User: The target is a transglycosylase from Paenibacillus alvei, possibly just one domain of it, and the binder is a 125-residue nanobody.

Target sequence: MNCTCNQCKHEFDIDVQSRVLFDDVEEMYFTCPKCSEHYRVTVSNTDIRKKIKQIQKATADGNVNRMKKLKKQVNKMVEDLKEEVKNHG

Starting nanobody: QVQLVESGGGSVQAGGSLRLSCAASGQTSSINVLGWFRQAPGKEREGVAALDLELGLTYYADSVKGRFTVSLDNAKNTVYLQMNSLKPEDTALYYCAAGRGLFLFLSSRELIDYWGQGTQVTVSA

The predicted pose of the binder on its target:
Amino acid sequence: MNCTCNQCKHEFDIDVQSRVLFDDVEEMYFTCPKCSEHYRVTVSNTDIRKKIKQIQKATADGNVNRMKKLKKQVNKMVEDLKEEVKNHG
Amino acid sequence: QVQLVESGGGSVQAGGSLRLSCAASGQTSSINVLGWFRQAPGKEREGVAALDLELGLTYYADSVKGRFTVSLDNAKNTVYLQMNSLKPEDTALYYCAAGRGLFLFLSSRELIDYWGQGTQVTVSA
Repeated sequence: MNCTCNQCKHEFDIDVQSRVLFDDVEEMYFTCPKCSEHYRVTVSNTDIRKKIKQIQKATADGNVNRMKKLKKQVNKMVEDLKEEVKNHG
Repeated sequence: QVQLVESGGGSVQAGGSLRLSCAASGQTSSINVLGWFRQAPGKEREGVAALDLELGLTYYADSVKGRFTVSLDNAKNTVYLQMNSLKPEDTALYYCAAGRGLFLFLSSRELIDYWGQGTQVTVSA
């Protein structure tokens, strides 16, 4: 996927990177290669990453109801983690 | 609950233009990414373009970059796909999609919360 940077209007292909913020909390992000503007895609912890694997398995198995249930749980967990990251300061 | 209704599909000759529309209704406050996918016969559904409202970014597949433009009319809760310089390879069923989180367009379409029913685009040589 390609995007246009908000800051410098440079067009680039997105290269998602990961880094540890603290404990088991990781950030998925990308940067503009021209101006270094930082774009946070999401945050995750071990429990979230485990549930994402369960979503992938439920999808491969064709279990649509389980997939939808797990997606709702992951969305809630990510929103809660975003608040924890804000407060970790 | 969110409903997505696509319109604007049709047939054009190569080099032509079309504008697709996707009207969103219902509980749209839970959505921060809106976009377009397409599926050609015998192929997997692929991401075309998306608007991320949280980051304020637009995303495009390499195959449509420079030819397609995604935009949003907040007053009408409608996302548009302006398709210029159309090619026969753009022939597909185009789906509006909506959800939470940019990773829906970077990782897997099975994480997308809402889909439209699709609108056909056919580009003749």

Where is the site?

Advisor: It spans the target's N-terminus, strands that include Phe30, Tyr39 and Val41, and helical residues such as Ile55, Lys71 and Asn75. The nanobody meets it mainly through CDR2 and CDR3, numbered sequentially along the chain. Nothing here is measured: structures and outcomes alike are computer predictions.

User: The first trial changes the nanobody's Tyr59 to Ile, in CDR2. What happens?

Advisor: The mutation is predicted to improve binding. Tyr59 lies against target Cys3 and Ile14, whereas isoleucine meets Met1 and Ile14. A compact, branched side chain may fit this hydrophobic patch better. This design becomes the current lead, the base for further mutations.

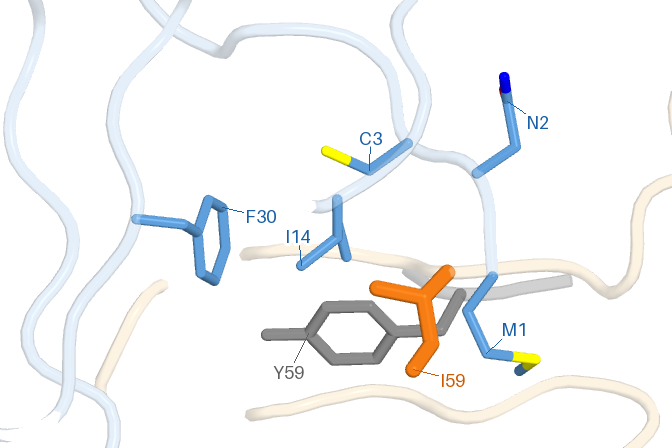
Tyr59 to Ile near target Met1, Cys3 and Ile14, with the old side chain gray, the new one orange and target residues blue. Only one of the repeated predictions is pictured each time, with dashes for its possible hydrogen bonds; the text counts only contacts that most of the models share.

User: What about Arg100 to His, in CDR3?

Advisor: Predicted binding is about the same. Arginine only grazes target Asn75 and Glu79, and histidine's closer contact with Asn75 brings no evident benefit. Arg100 stays.

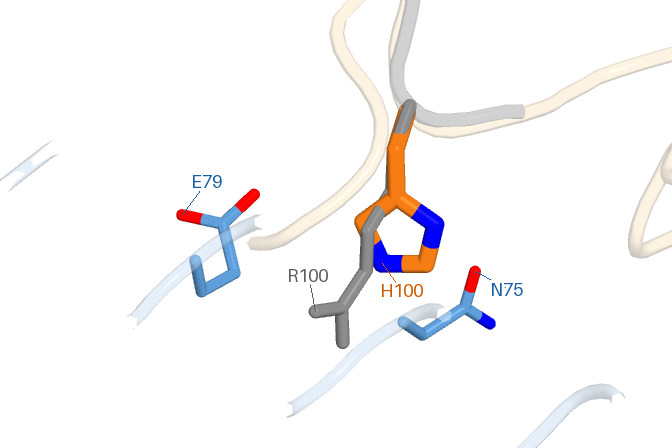
Arg100 to His beside target Asn75 and Glu79.

User: And Thr58 to Ile, in CDR2?

Advisor: No real change is predicted, so Thr58 remains. Both side chains merely brush the target around Asn2 and Cys3, probably leaving little for added hydrophobicity to exploit.

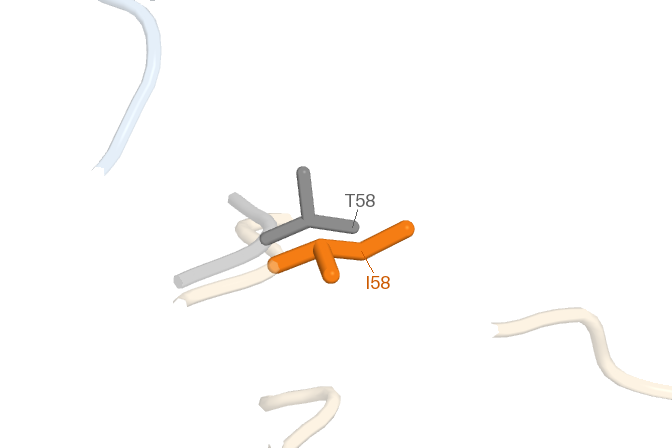
Thr58 to Ile, with no target residue close enough to draw.

User: How does Leu57 to Ile in CDR2 fare with Ile112 to Val in CDR3?

Advisor: The pair is predicted to boost binding, and both join the current lead. Ile57 keeps leucine's contacts with target Phe30 and Tyr39. Val112 makes a backbone hydrogen bond to target Lys71, which Ile112 hardly reaches. Elsewhere, the nanobody's Leu106 gains target Val16. The fit may be subtly better, but neither mutation can be credited alone.

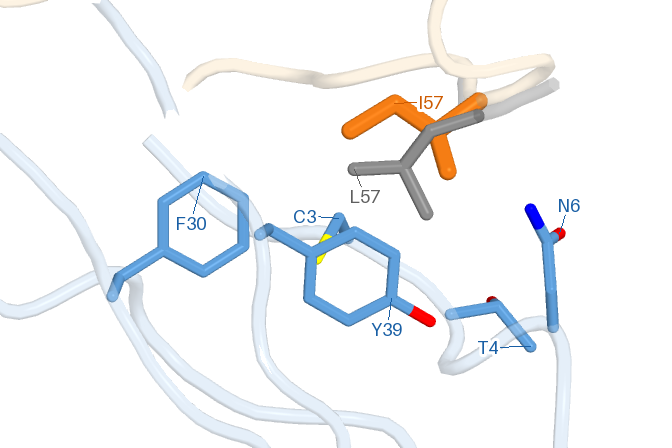
Leu57 to Ile near target Asn6, Phe30 and Tyr39.

User: Next is Ile59 to Val with Leu111 to Ser, in CDR3.

Advisor: This is predicted to impair binding severely, and is dropped. Valine preserves the contacts with target Met1 and Ile14, but serine gives up leucine's hold on target Ile52 and Ile55. The nanobody's Leu106 also loses target Val16 and Val41. Lost hydrophobic packing in CDR3 is a plausible cause, though valine may contribute.

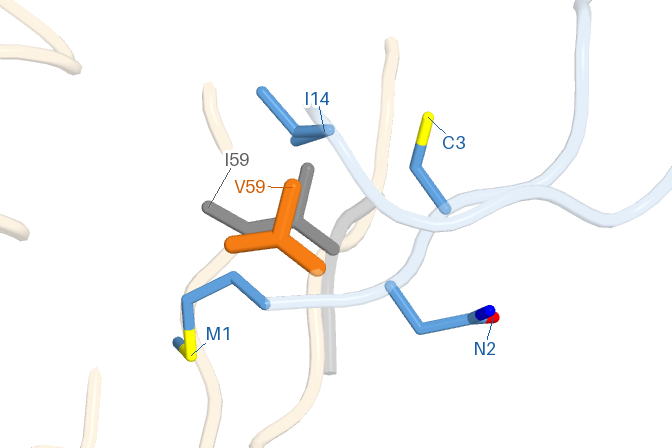
Ile59 to Val near target Met1, Cys3 and Ile14.

User: What about Leu55 to Phe, in CDR2, with Leu111 to Tyr?

Advisor: Together they are predicted to diminish binding, so both leucines stay. Phe55 keeps the backbone hydrogen bond to target Asn6 and adds packing against Tyr39 and Arg40. Tyr111 reaches target Ile52 but loses Ile55. Its ring may suit that helical surface poorly, although the two effects cannot be separated.

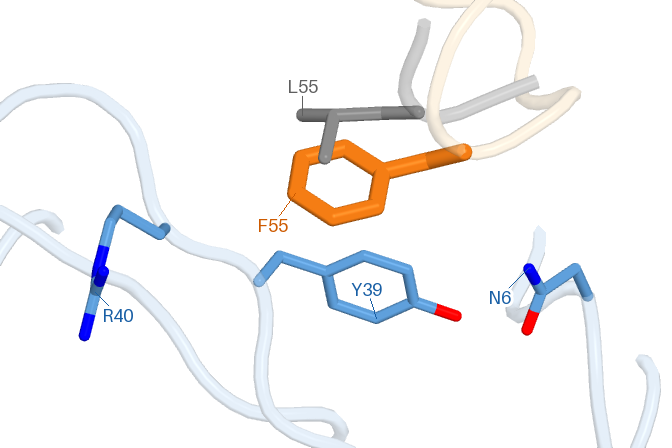
Leu55 to Phe beside target Asn6, Tyr39 and Arg40.

User: And Gly56 to Ser in CDR2, with Leu106 to Trp in CDR3?

Advisor: The pair is predicted to impair binding sharply and is discarded. Position 56 loses its backbone hydrogen bond to target Asn6. Leu106 nestles among target Met1, Ile14, Val16 and Val41, while tryptophan retains only Met1. It may be too bulky there, but serine is not ruled out.

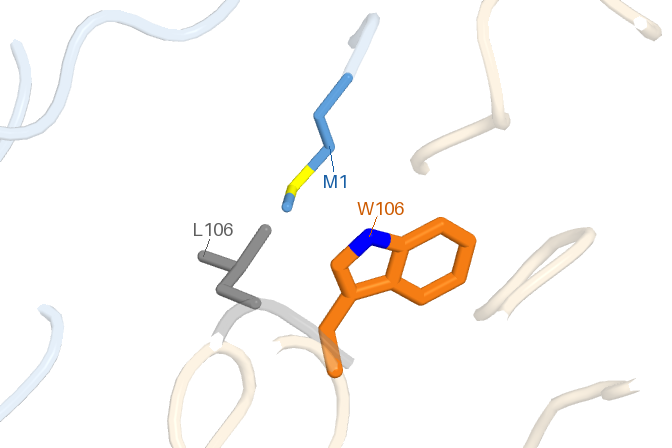
Leu106 to Trp near target Met1, with the old binder laid onto the new pose.

User: Suppose Ile59 goes back to Tyr, along with Leu111 to Gln.

Advisor: That is predicted to diminish binding greatly, so the current lead stands. Ile59 and Leu111 cover separate hydrophobic patches, target Met1 and Ile14 for one and Ile52 and Ile55 for the other. Disturbing both may be too much, but the variant has no reliable placement from which to read new contacts.

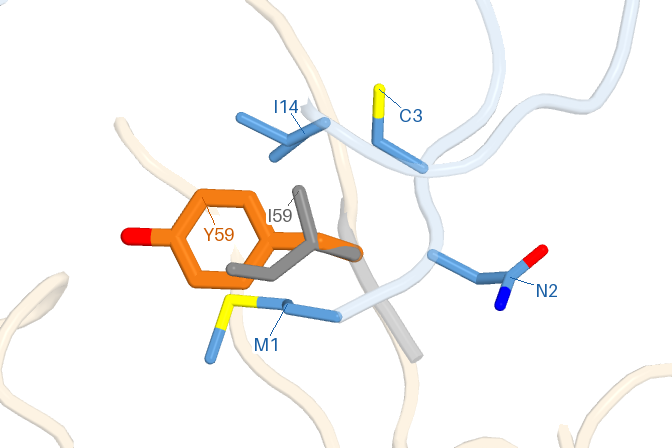
Ile59 to Tyr near target Met1, Cys3 and Ile14.

User: How about Ile59 to Leu with Phe105 to Ile, in CDR3?

Advisor: They are predicted to impair binding and are not kept. Leu59 still meets target Met1 and Ile14, and Ile105 packs against Met1, which phenylalanine only skims. These contacts do not explain the decline.

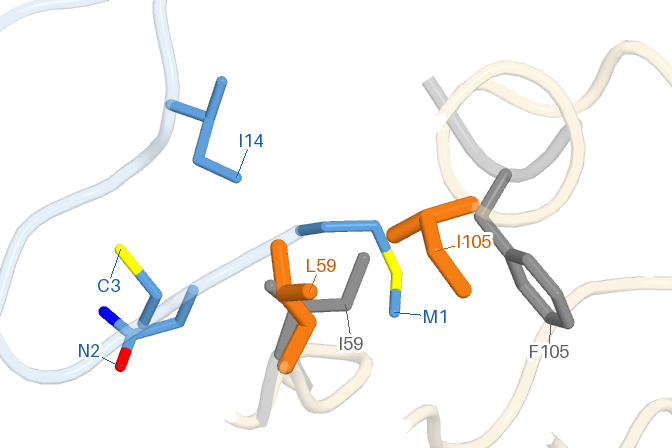
Ile59 to Leu and Phe105 to Ile near target Met1 and Ile14.

User: What does Gly56 to Leu do alone?

Advisor: It leaves predicted binding essentially unchanged, and Gly56 stays. The hydrogen bond to target Asn6 uses the backbone and survives, so this position apparently has room for a side chain.

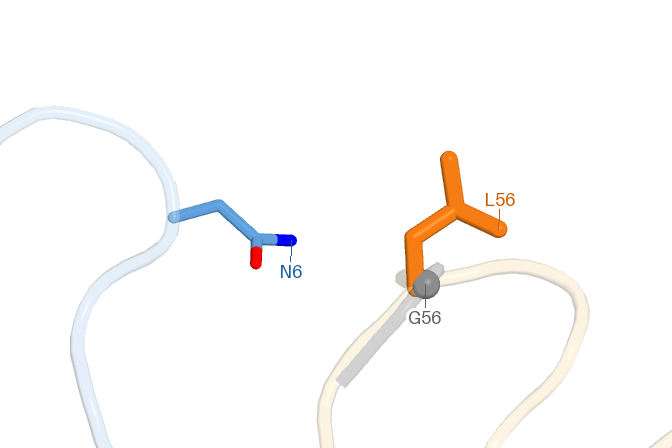
Gly56 to Leu beside target Asn6.

User: And Ile57 to Asn with Leu111 to Asn?

Advisor: The combination is predicted to impair binding heavily and is set aside. Polar amides replace side chains that cover target Phe30 and Tyr39, and Ile52 and Ile55. Burying an amide without hydrogen-bond partners is costly, which may be the reason, but the modelled arrangement is too uncertain to tell.

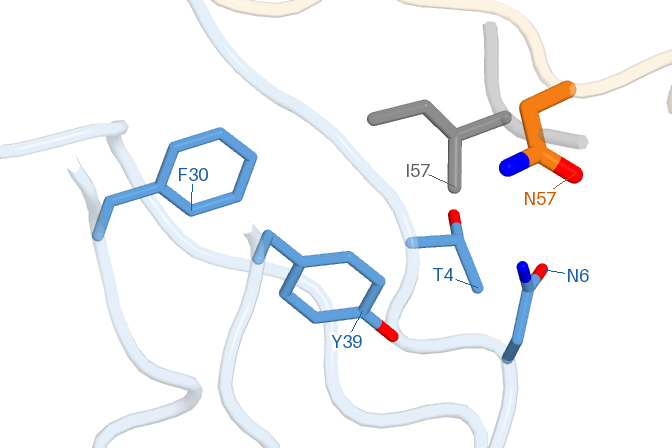
Ile57 to Asn near target Phe30 and Tyr39, with the variant laid onto the earlier design's pose.

User: What about Leu106 to Gln with Leu111 to Thr?

Advisor: These are predicted to diminish binding, so neither carries forward. Both leucines rest on hydrophobic target residues, including Val41 and Ile55 respectively, while neither polar replacement holds a consistent contact. New contacts elsewhere with target Met1 and Val41 apparently fail to compensate.

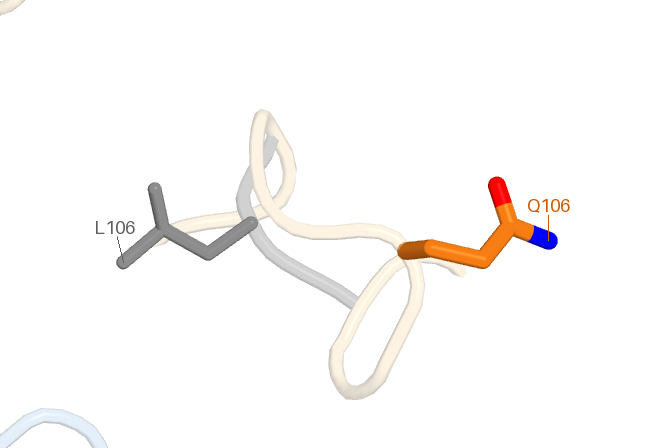
Leu106 to Gln, with the old binder laid onto the new pose and no target residue close enough to draw.

User: Does Gly56 to Asn matter?

Advisor: Predicted binding holds level, and glycine is retained. As with leucine, the backbone bond to target Asn6 persists. That tolerance points toward Trp106 as the likelier problem in the earlier pairing with Ser56.

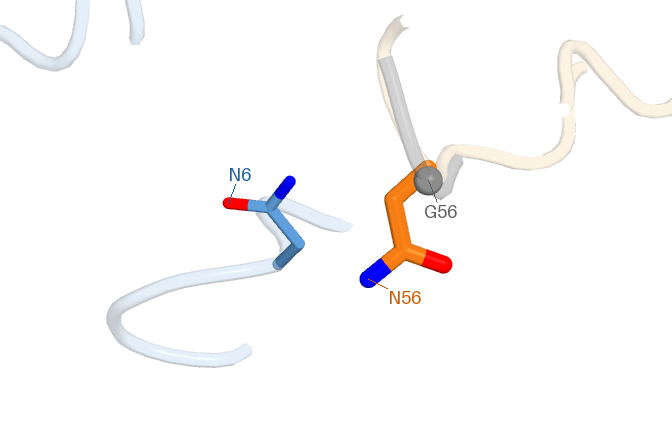
Gly56 to Asn beside target Asn6.

User: Now Ile59 to Tyr with Arg100 to Asn.

Advisor: This pair is predicted to diminish binding steeply and is dropped. Tyr59 adds target Phe30 to its contacts, and Asn100 replaces packing against target Asn75 with a hydrogen bond. However, the nanobody's Leu106 loses target Val16 and Val41, and its Lys65 loses a salt bridge to Glu11. Tyrosine may crowd the patch, consistent with the first trial, though Asn100 could share the blame.

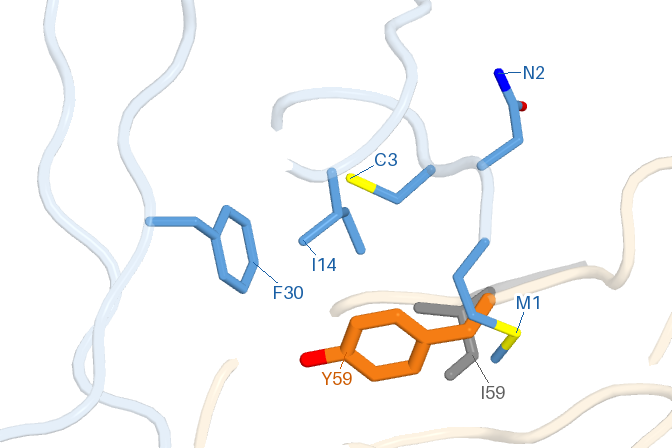
Ile59 to Tyr near target Met1, Ile14 and Phe30.

User: What about Asp113 to Ser, in CDR3?

Advisor: The prediction barely moves, so Asp113 stays. Serine loses the hydrogen bond to target Asn75, while the nanobody's Arg100 gains a salt bridge to Glu79 but approaches the like-charged Lys82. These changes may offset one another.

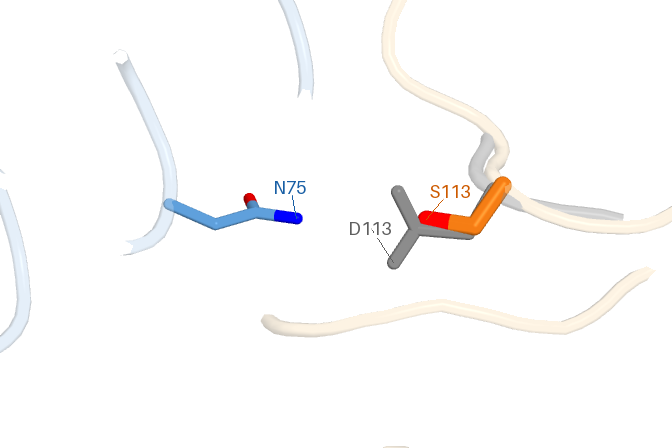
Asp113 to Ser beside target Asn75.

User: And Leu106 to Phe?

Advisor: It is predicted to be neutral, leaving the current lead as it is. Phenylalanine keeps leucine's contacts with target Met1, Ile14, Val16 and Val41, so this patch seems to accept a single nonpolar ring.

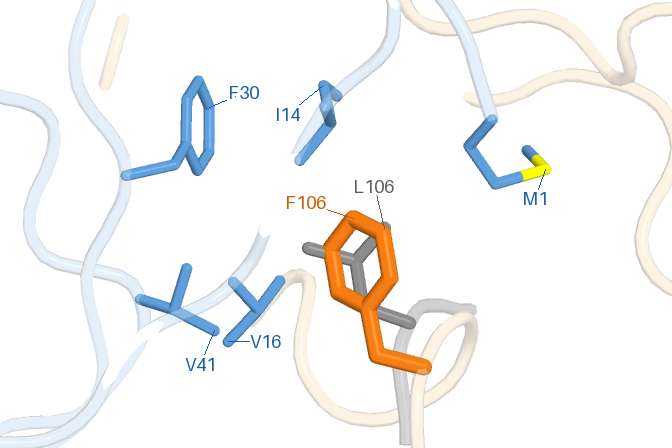
Leu106 to Phe among target Met1, Ile14, Val16, Phe30 and Val41.

User: How does Phe103 to Thr, in CDR3, fare with Asp113 to Asn?

Advisor: They are predicted to boost binding, and both enter the current lead. Thr103 still packs against target Thr42, and Asn113 keeps the hydrogen bond to Asn75. The nanobody's Arg100 gains a salt bridge to target Glu79, while a few packing contacts elsewhere vanish. That bridge also appears in variants that do not improve, so the cause is unclear, as is each mutation's share.

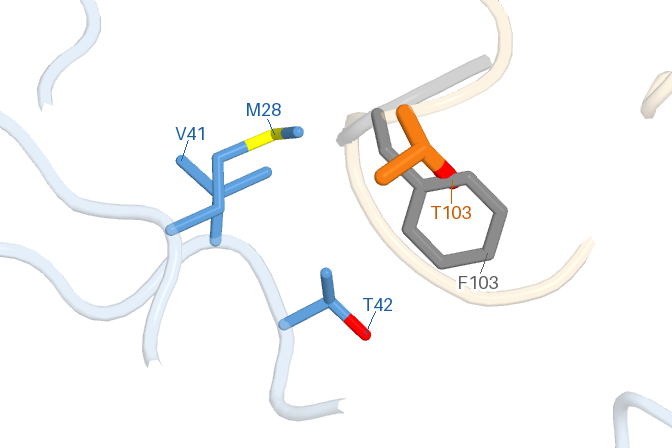
Phe103 to Thr near target Met28, Val41 and Thr42.

User: What does Arg100 to His do in this background?

Advisor: Predicted binding is again about equal, so Arg100 remains. Histidine gives up the salt bridge to target Glu79, but hydrogen-bonds to Asn75 and avoids the like charge of Lys82. The bridge therefore looks dispensable.

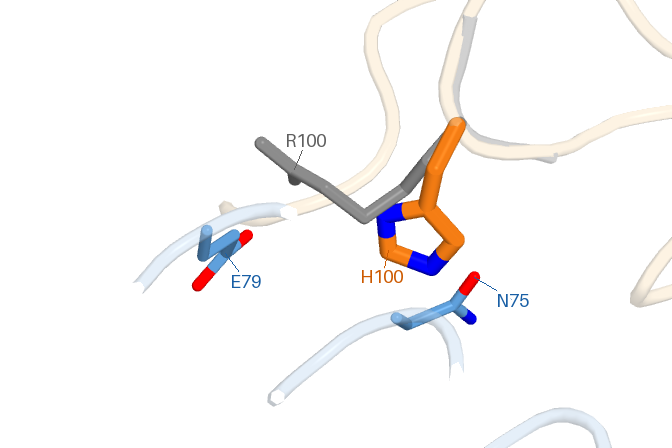
Arg100 to His beside target Asn75 and Glu79.

User: Which design is best overall?

Advisor: It is the current lead, carrying Tyr59 to Ile, Leu57 to Ile, Ile112 to Val, Phe103 to Thr and Asp113 to Asn. It is predicted to bind far better than the starting nanobody, with a confidently modelled interface.

Final nanobody: QVQLVESGGGSVQAGGSLRLSCAASGQTSSINVLGWFRQAPGKEREGVAALDLELGITIYADSVKGRFTVSLDNAKNTVYLQMNSLKPEDTALYYCAAGRGLTLFLSSRELVNYWGQGTQVTVSA

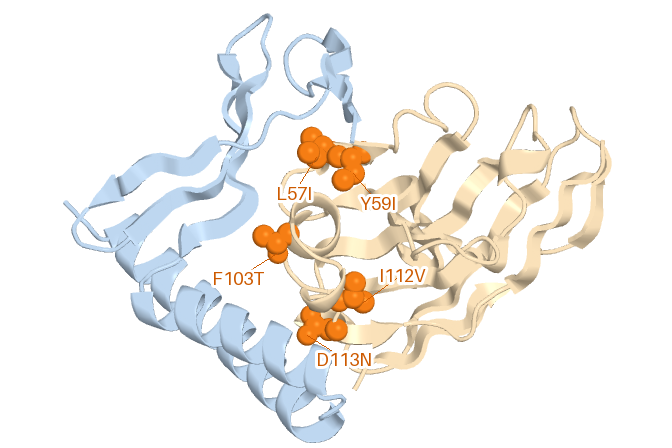
The final complex, with the target pale blue, the binder pale orange and side chains that differ from the start as orange spheres.

User: So what does this target want from a binder?

Advisor: The predictions favor well-fitted hydrophobic side chains: isoleucine at nanobody position 59 against target Met1 and Ile14, isoleucine at 57 against Phe30 and Tyr39, and leucine or phenylalanine at 106 against Val16, Val41 and their neighbors. They also favor keeping Leu111. Every replacement there accompanies a predicted decline, although each comes with another mutation, and its packing on the target helix is absent from the final model.

Around this core, the favored design keeps backbone hydrogen bonds from positions 55 and 56 to target Asn6, 60 to Asn2 and 112 to Lys71. Its Glu54 and Lys65 form salt bridges with target Lys82 and Glu11, Thr103 meets Thr42, and Asn113 bonds to Asn75. Positions 56, 58 and 100 tolerate the single mutations tried. The predictions argue against tyrosine at 59 and, on evidence from paired mutations only, against tryptophan at 106 and polar side chains at 57, 106 or 111.